The target was a metallophosphoesterase from Mesorhizobium.

Target sequence: MFFKPPVPATEYDVDTDCYSWDWGGLHLVQTHRFAGDTGHGAVSSLPWLKQDLATYAADGRPVILFQHYGWDTFSVERWDPAKRTYDDDGAGAPHWWSEADRQAMLAALKGYNVIAIFHGHQHEVPLIYKSDGLDLFKPKAAYMGGFALVRVTGDGMDVVLGEAAGDRGGVKFTSAFSKSLSL

Starting nanobody, numbered sequentially along the chain: QVQLQESGGGLVQAGGSLRLSCAVSGSGTISLFDDWYRQAPGKQRELVASLLLDLRARYADSVKGRFTITRDNAKNTVYLQMNSLKPEDTAVYYCHAIVFVEGETVQLSHYWGQGTQVTVSS

Modelled complex:
């Protein structure tokens, strides 16, 4: 569970605990680790995600996704002894997601106006990157003071990644991204 | 107590140029988003140009190639250079900033100037 919505959820799936909400012409979706995850005995949320997007985003409205895993090296590699990255989370679920799972999610997103995916997983290094036509954003971990600021207007999206600098209240902004949108 | 003050508006012939300035006052501020908007009579206010952290600029299609947004950090001033002006550029131009006030961890504040008239005659 990476983010909380700013308003009550519009749709909530009791079998997967995934949810979505609408805000200012955006459709926003929380898929936890990733859509289709069956770790820890979870039910795959891919059927729910497909139905949710077909219900709320078929009109071409912008979609923003929130999940824990991304397409960065840390999310897609099984084990890295040099970096001391574990194969699982200590509770029997992997710290990575397979190419098959990534491809299933990309297929579910095809045809929708996905303007951003925000994710976590790797704690220390903020990232702004592109993979498979997606714009991806990974702030520094929240417990380390990381955050993202997002502005969506009628013609564009702006993203700033920042971090708090300890107890003194200082804030540092490290990365910026902008693109035009057709809304 | 951040304040935005526009200047540089006026009357200009089509094809001419103007430079608008927006001075930002208030100590301990960091501008995250610096924008110029405009509002013509009978129309909704529209975004003309936006500058994100002095790093990236975006422009409305109607002004691309003619207008340039810049920032002078030493003077804490945002500029809009407007070239090849057309009568349809006639509007009140407003500067807008989203500002982080030092000493506050999650508070972002929006500030607007009072506006400056630009009139382009044919």
């Amino acid at each position: 569970m990476f983010f909380k919505p700013p308003v009550p959820a519009t749709e909530y799936d009791v079998d997967t605990d995934c949810y979505s909400w609408d805000w200012g012409g955006l459709h926003l979706v929380q898929t936890h680790r990733f859509a289709g995850d069956t770790g820890h005995g979870a039910v795959s949320s891919l059927p729910w995600l497909k139905q949710d997007l077909a219900t709320y985003a078929a009109d071409g409205r912008p979609v923003i996704l929130f999940q824990h895993y991304g397409w960065d090296t840390f999310s897609v590699e099984r084990w890295d002894p040099a970096k001391r990255t574990y194969d699982d989370d200590g509770a029997g679920a992997p710290h990575w997601w397979s190419e098959a799972d990534r491809q299933a999610m990309l297929a579910a997103l095809k045809g929708y106006n996905v303007i951003a995916i925000f994710h976590g997983h790797q704690h220390e290094v903020p990232l702004i990157y592109k993979s498979d036509g997606l714009d991806l954003f990974k702030p520094k971990a929240a417990y380390m003071g990381g955050f993202a600021l997002v502005r969506v207007t009628g013609d564009g999206m702006d993203v700033v990644l920042g971090e708090a600098a300890g107890d003194r209240g200082g804030v540092k902004f490290t990365s910026a991204f902008s693109k035009s949108l057709s809304l | 107590q951040v304040q935005l003050q526009e200047s540089g508006g006026g009357l200009v012939q089509a094809g001419g140029s103007l430079r608008l300035s927006c001075a930002v006052s208030g100590s301990g501020t960091i501008s995250l988003f610096d924008d110029w908007y405009r509002q013509a009579p009978g129309k909704q206010r529209e975004l003309v140009a936006s500058l994100l952290l002095d790093l990236r600029a975006r422009y409305a299609d109607s002004v691309k190639g003619r207008f340039t947004i810049t920032r002078d950090n030493a003077k804490n001033t945002v500029y809009l250079q407007m070239n090849s002006l057309k009568p349809e550029d006639t509007a009140v131009y407003y500067c807008h900033a989203i500002v982080f006030v030092e000493g506050e961890t999650v508070q972002l504040s929006h500030y607007w100037g009072q506006g400056t008239q630009v009139t382009v005659s044919s």

All structures and changes in binding reported here were predicted, not measured.

Introduced into the starting nanobody, L53F+F100V+H110D produced a gain in predicted binding, and this design became the incumbent. In CDR2, F53 kept the leucine's contacts with target V160 and F173 and also reached S175 and A176, although binder L52 lost target V160 and A176. In CDR3, V100 still packed against target V171 and F173, and position 110 had no steady contact before or after. The ring's wider coverage was a plausible cause, but it was not isolated.

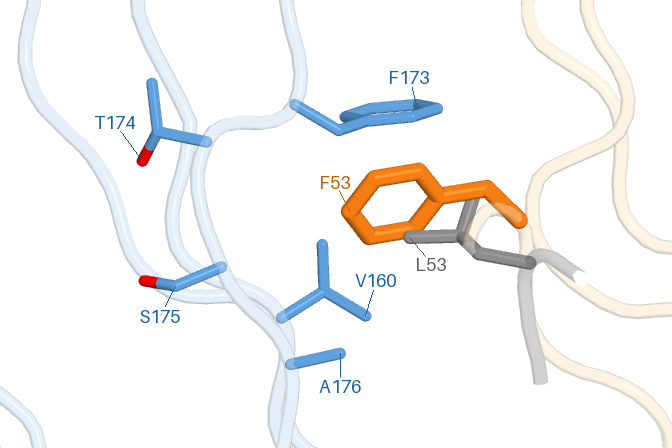
L53F beside target V160, F173, T174, S175 and A176, with the old side chain gray, the new one orange and target residues blue. The close-ups each come from a single predicted structure, whose polar contacts are dashed; the text follows the consensus of the predictions, so the two can differ.

With D35E+L52I+V100P, the binder was predicted to grip the target far worse, and no reliable pose emerged. In the incumbent, D35 in CDR1 formed a salt bridge with target R151, L52 lay against target D158, and V100 met target V171 and F173. A longer acid might have misaligned the bridge, or proline might have distorted CDR3.

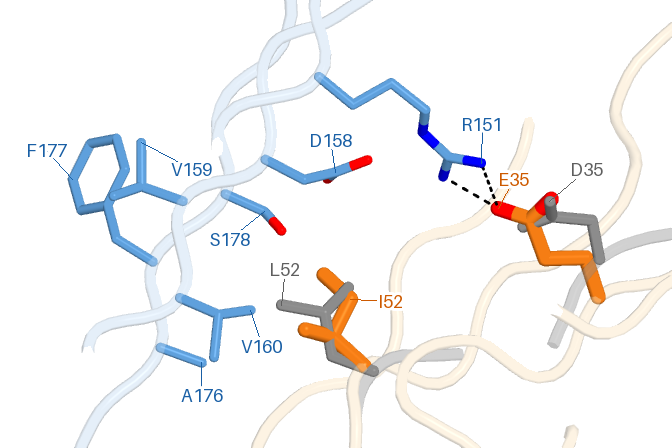
L52I and D35E, with target R151, D158, V160, A176 and S178.

Owing to L52I+V106L, the modelled complex strengthened, and both mutations were kept. I52 retained target D158 and added A176 and S178, spanning two strands, while the longer L106 in CDR3 reached target F147 as well as V171. Binder R58 gained a hydrogen bond to target S178, although S50 lost its bond to target R151 and F53 gave up some packing. Either aliphatic side chain could have improved the fit, and I52 alone now seemed an unlikely cause of the previous loss.

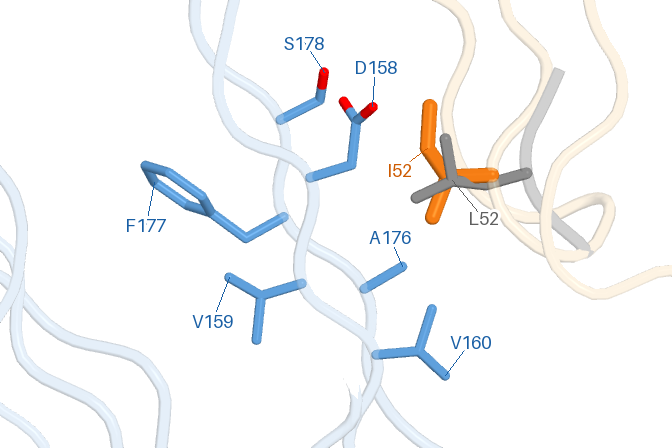
L52I, with target D158 to V160 and A176 to S178.

Made in the incumbent, I52Y+L55Y produced a large loss in predicted binding. The binder could no longer be placed with confidence. I52 had fitted against target D158, A176 and S178, and its CDR2 neighbor L55 against target S175 and A176. The tyrosines were perhaps too bulky to lie so close to these strands, though either could have been responsible.

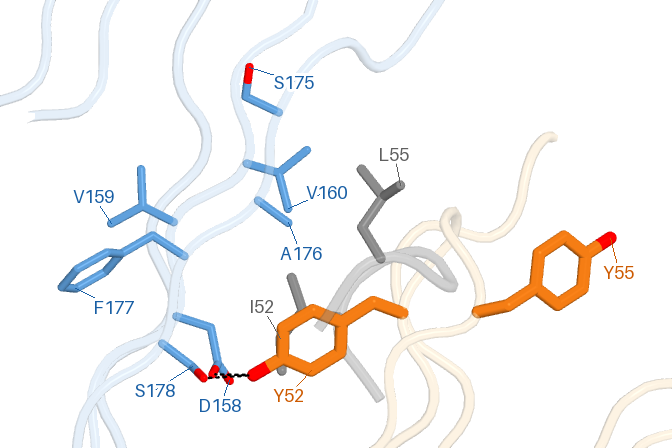
I52Y and L55Y, with target D158 to V160 and S175 to S178.

With A57T, the binder was predicted to grip better, and the mutation was carried forward. Neither alanine nor threonine at this CDR2 position made steady contact with the target. The gain belonged to this mutation alone, but the contacts did not explain it.

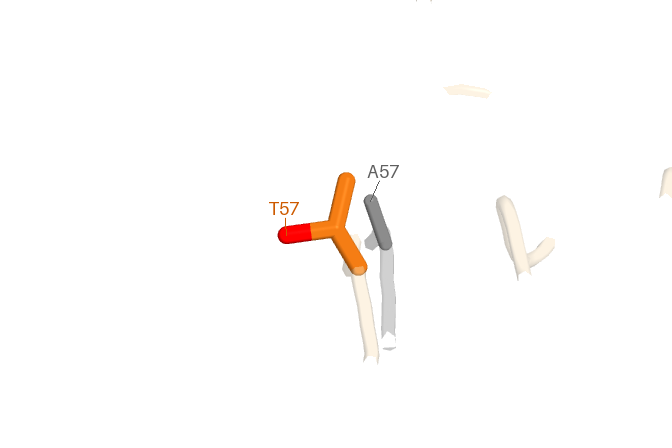
A57T, with no target residue near enough to be drawn.

Owing to I52V+R58Y, the computed complex weakened greatly and had no dependable pose. R58 in CDR2 had formed a salt bridge with target D158 and hydrogen bonds to target S178 and the D155 backbone, while lying along K179 and S180. Tyrosine could not supply that charge, and valine shortened the side chain at 52. Loss of the arginine network seemed the likelier cause, though the two were not separated.

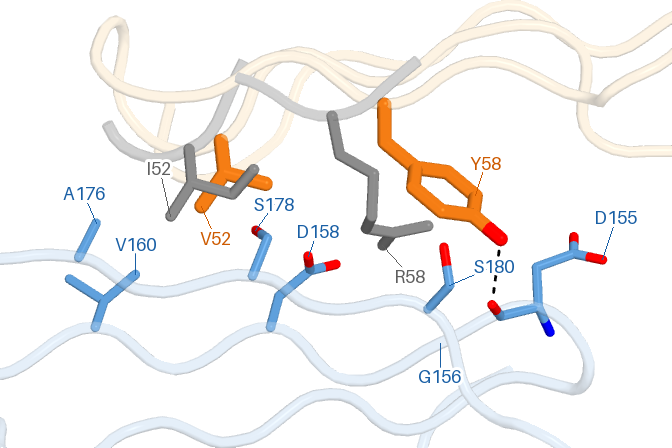
R58Y and I52V, with target D155, D158, A176, S178 and S180.

Added to the incumbent, I30F+S50R produced no net change in predicted binding and was not kept. In CDR1, F30 packed against target F173, where isoleucine had only grazed V171. In CDR2, R50 formed a salt bridge with target D158 but placed its charge near target R151, which serine had only brushed. Repulsion may have offset the added contacts.

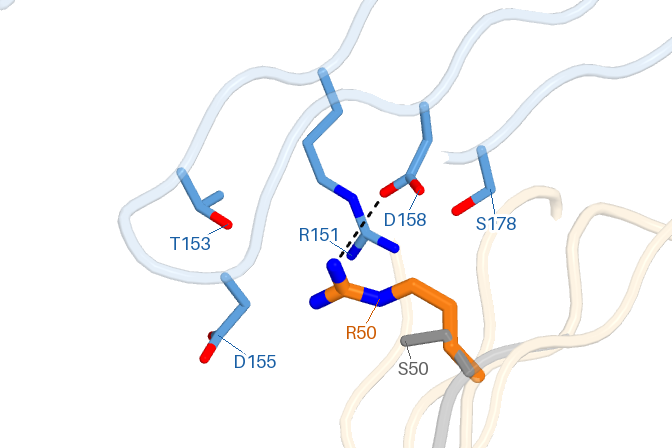
S50R, with target R151, T153, D155, D158 and S178.

With D35N+S50V+F53L, the binder's predicted grip worsened. The salt bridge from D35 to target R151 became a hydrogen bond from neutral N35. V50 made only marginal contact with target R151 and D158, and L53 met target V160 and F173 as the phenylalanine had. The lost charge pairing was the clearest change and a reasonable suspect, although the other mutations could have contributed.

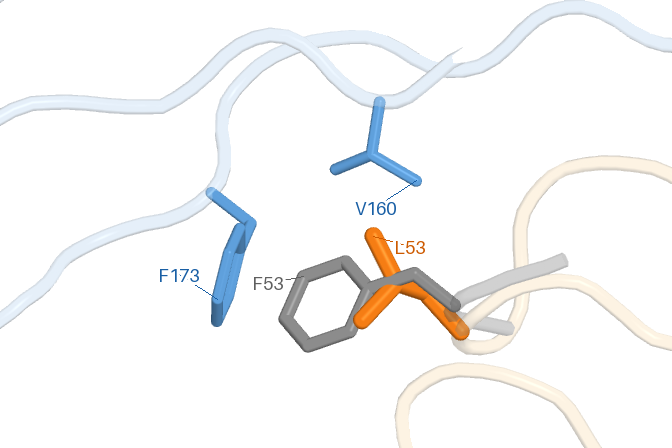
F53L, with target V160 and F173.

As a result of R56K+R58H, the modelled complex weakened. R56 in CDR2 had packed against target A176 and hydrogen-bonded to its backbone, whereas lysine only skimmed A176 to S178. H58 kept contact with target S180 but lost the salt bridge to D158 and the hydrogen bonds to D155 and S178. Shorter and mostly neutral, histidine appeared a poor substitute for arginine at this acidic patch.

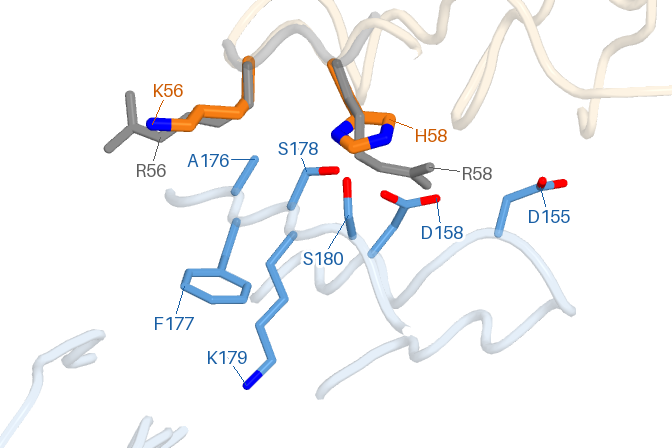
R58H and R56K, with target D155, D158 and A176 to S180.

Introduced into the incumbent, I52T+F53W produced a large loss in computed binding, leaving no trustworthy pose. Threonine put a smaller, polar side chain where I52 had packed against target D158, A176 and S178. Tryptophan enlarged the ring that had rested on target V160 and F173. Poorer packing, crowding or both might have unseated CDR2.

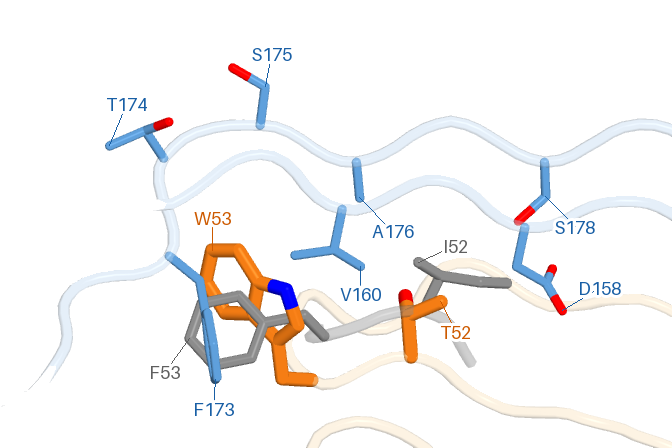
F53W and I52T, with target D158, V160, F173, A176 and S178.

With I98P, the binder was predicted to hold the target less well. This CDR3 position made only glancing contact with target R151 as either residue. Elsewhere, binder V101 gained target V171 and F173, but L32 lost target L149 and R58 lost its hydrogen bond to the target D155 backbone. Proline restricts the backbone and lacks an amide hydrogen, so it may have acted by shifting the loops.

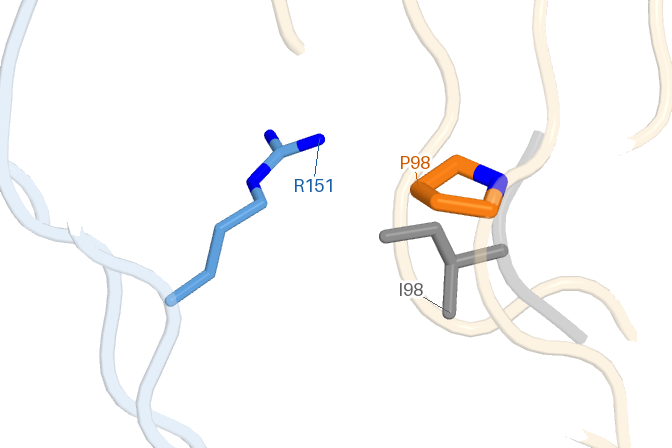
I98P, with target R151.

Owing to I52S+L55N, the predicted complex weakened sharply and the pose shifted. Neither polar replacement held steady contact, so their packing against target D158, S175, A176 and S178 disappeared. Binder R58 traded its hydrogen bonds to target D155 and S178 for a salt bridge with D155, and S50 regained its bond to target R151. These polar contacts apparently could not replace the aliphatic packing of CDR2.

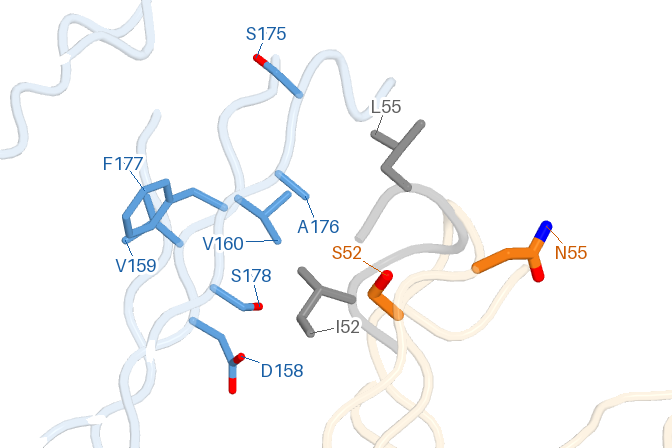
I52S and L55N, with target D158 to V160 and S175 to S178.

Placed in the incumbent, F33E+R58H produced a large loss in predicted binding, and the binder found no convincing position. F33 in CDR1 had covered target R151, D158 and V160. Glutamate removed that ring and would have brought negative charge near D158, just as binder R58 was no longer there to pair with it. R58H had cost less alongside R56K, which suggested that F33E added damage of its own.

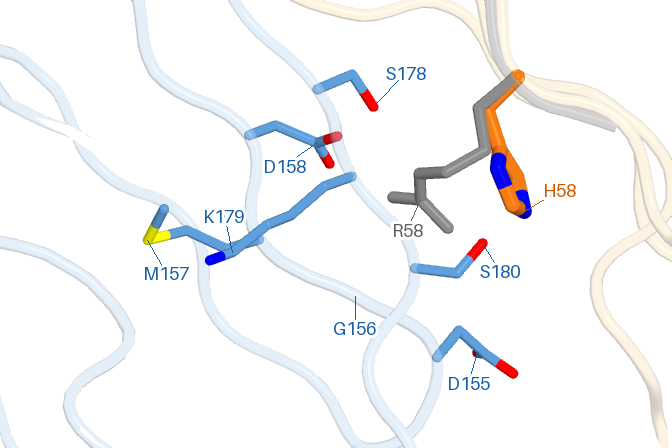
R58H laid onto the earlier design's pose, with target D155 to D158 and S178 to S180.

With L55I, the binder's predicted grip stayed about the same, and the incumbent stood. Leucine had touched target S175 and A176, while isoleucine touched only A176. An aliphatic contact with A176 seemed sufficient here, with branching mattering little.

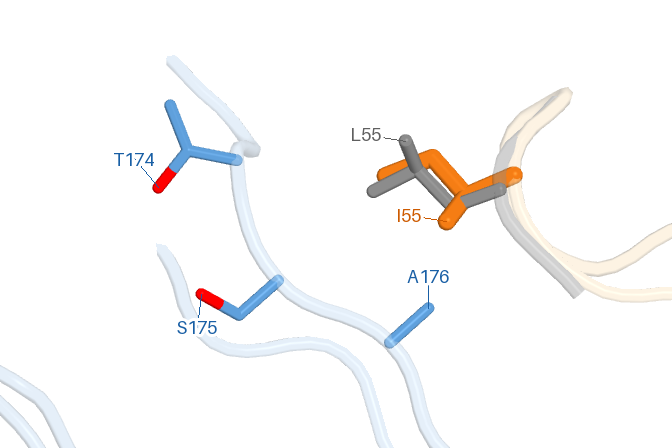
L55I, with target T174, S175 and A176.

Following F33I+D35I+I98N, the modelled complex weakened greatly, with no credible pose. All three original residues had bordered target R151: F33 packed against it, D35 paired with its charge, and I98 brushed it. Removing both the ring and the acid probably left that arginine poorly accommodated, although no single mutation could be blamed.

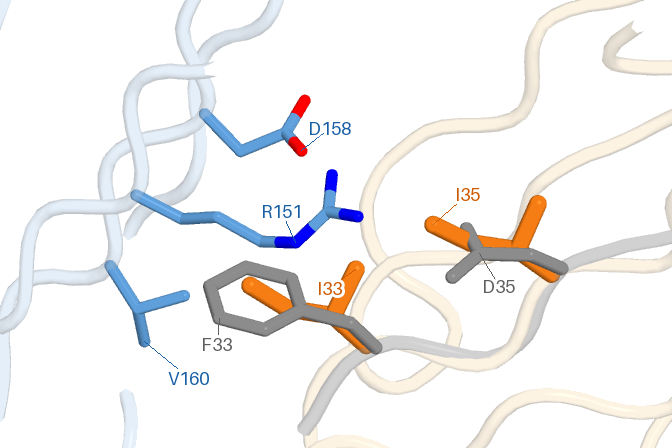
F33I and D35I, with target R151, D158 and V160.

Introduced into the incumbent, R56A+G103S produced a gain in predicted binding, and both mutations were kept. A56 gave up the arginine's hydrogen bond to the target A176 backbone but packed against A176 and F177. In CDR3, S103 hydrogen-bonded to the backbone of target G169, a loop residue, where glycine had made no steady contact. Binder R58 also gained packing against target S178. Either the compact fit at 56 or the new bond at 103 could have accounted for the gain.

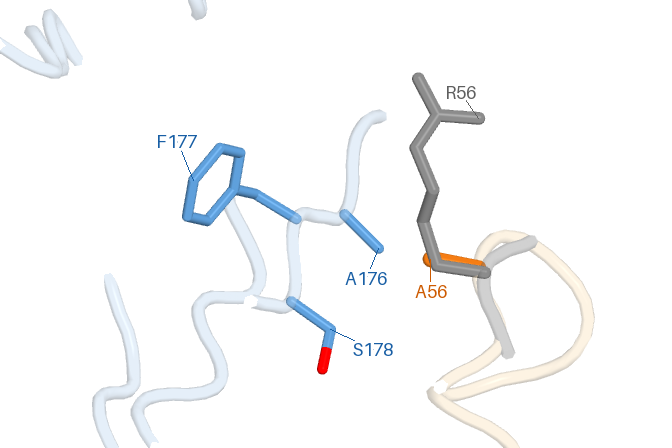
R56A, with target A176, F177 and S178.

With E104L+Q107E, the binder was predicted to grip about as well as before, and the incumbent was retained. In CDR3, L104 rested against target G169 as glutamate had, and position 107 had no steady contact either way. Binder V100 gained contact with target F173 while S103 lost its hydrogen bond to target G169, changes that may have cancelled.

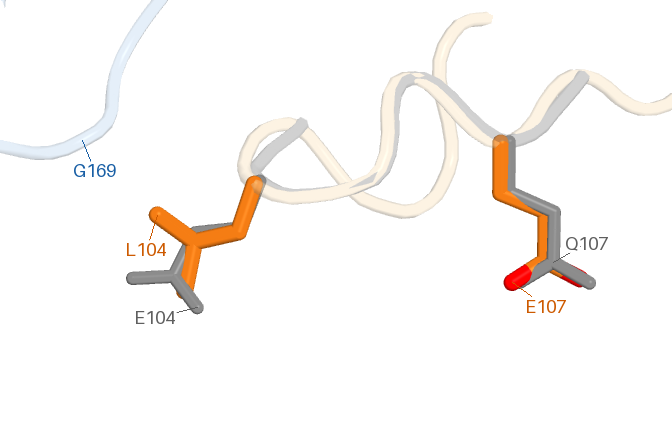
E104L and Q107E, with target G169.

The best design overall carried L52I+L53F+R56A+A57T+F100V+G103S+V106L+H110D. Its predicted binding was far better than that of the starting nanobody, although confidence in the modelled interface was only moderate.

Final sequence: QVQLQESGGGLVQAGGSLRLSCAVSGSGTISLFDDWYRQAPGKQRELVASLIFDLATRYADSVKGRFTITRDNAKNTVYLQMNSLKPEDTAVYYCHAIVVVESETLQLSDYWGQGTQVTVSS

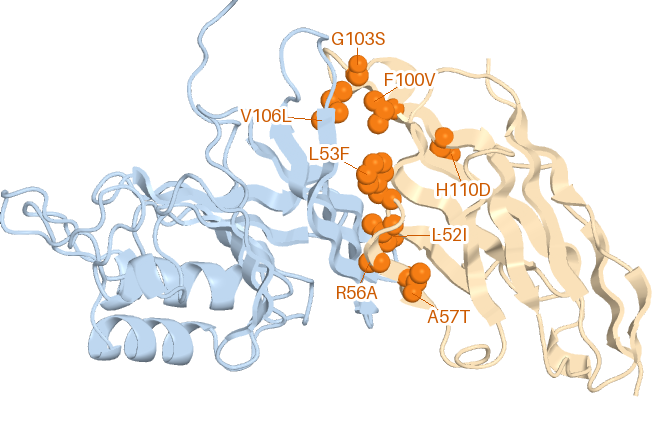
The whole final complex, with the target pale blue, the binder pale orange and the side chains that differ from the start as orange spheres.

Taken together, the predictions favored a binder that covered the target's strands with nonpolar side chains and matched the charges beside them. The charged patch was best served by binder D35 opposite target R151, and by binder R58 pairing with target D158 while hydrogen-bonding to S178 and the D155 backbone. The ring of binder F33 covered target R151, D158 and V160. Every design that altered 33, 35 or 58 lost predicted binding, though each also carried other mutations.

For packing, the predictions favored medium aliphatic side chains at binder 52 and 55 around target A176, with isoleucine at 52 and either leucine or isoleucine at 55. Binder L32 and F53 covered target F173, and binder L106 reached target F147. A small residue at 56 and serine at 103, bonded to the target G169 backbone, were favored as a pair, and T57 helped for no evident reason.

The changes to avoid, judged mostly from combined mutations, were tyrosines or small polar residues at binder 52 and 55, loss of the ring at 33 or of the charges at 35 and 58, and proline at 98 or possibly 100. Tryptophan at 53 was also suspect, and an extra positive charge beside target R151 brought no predicted benefit.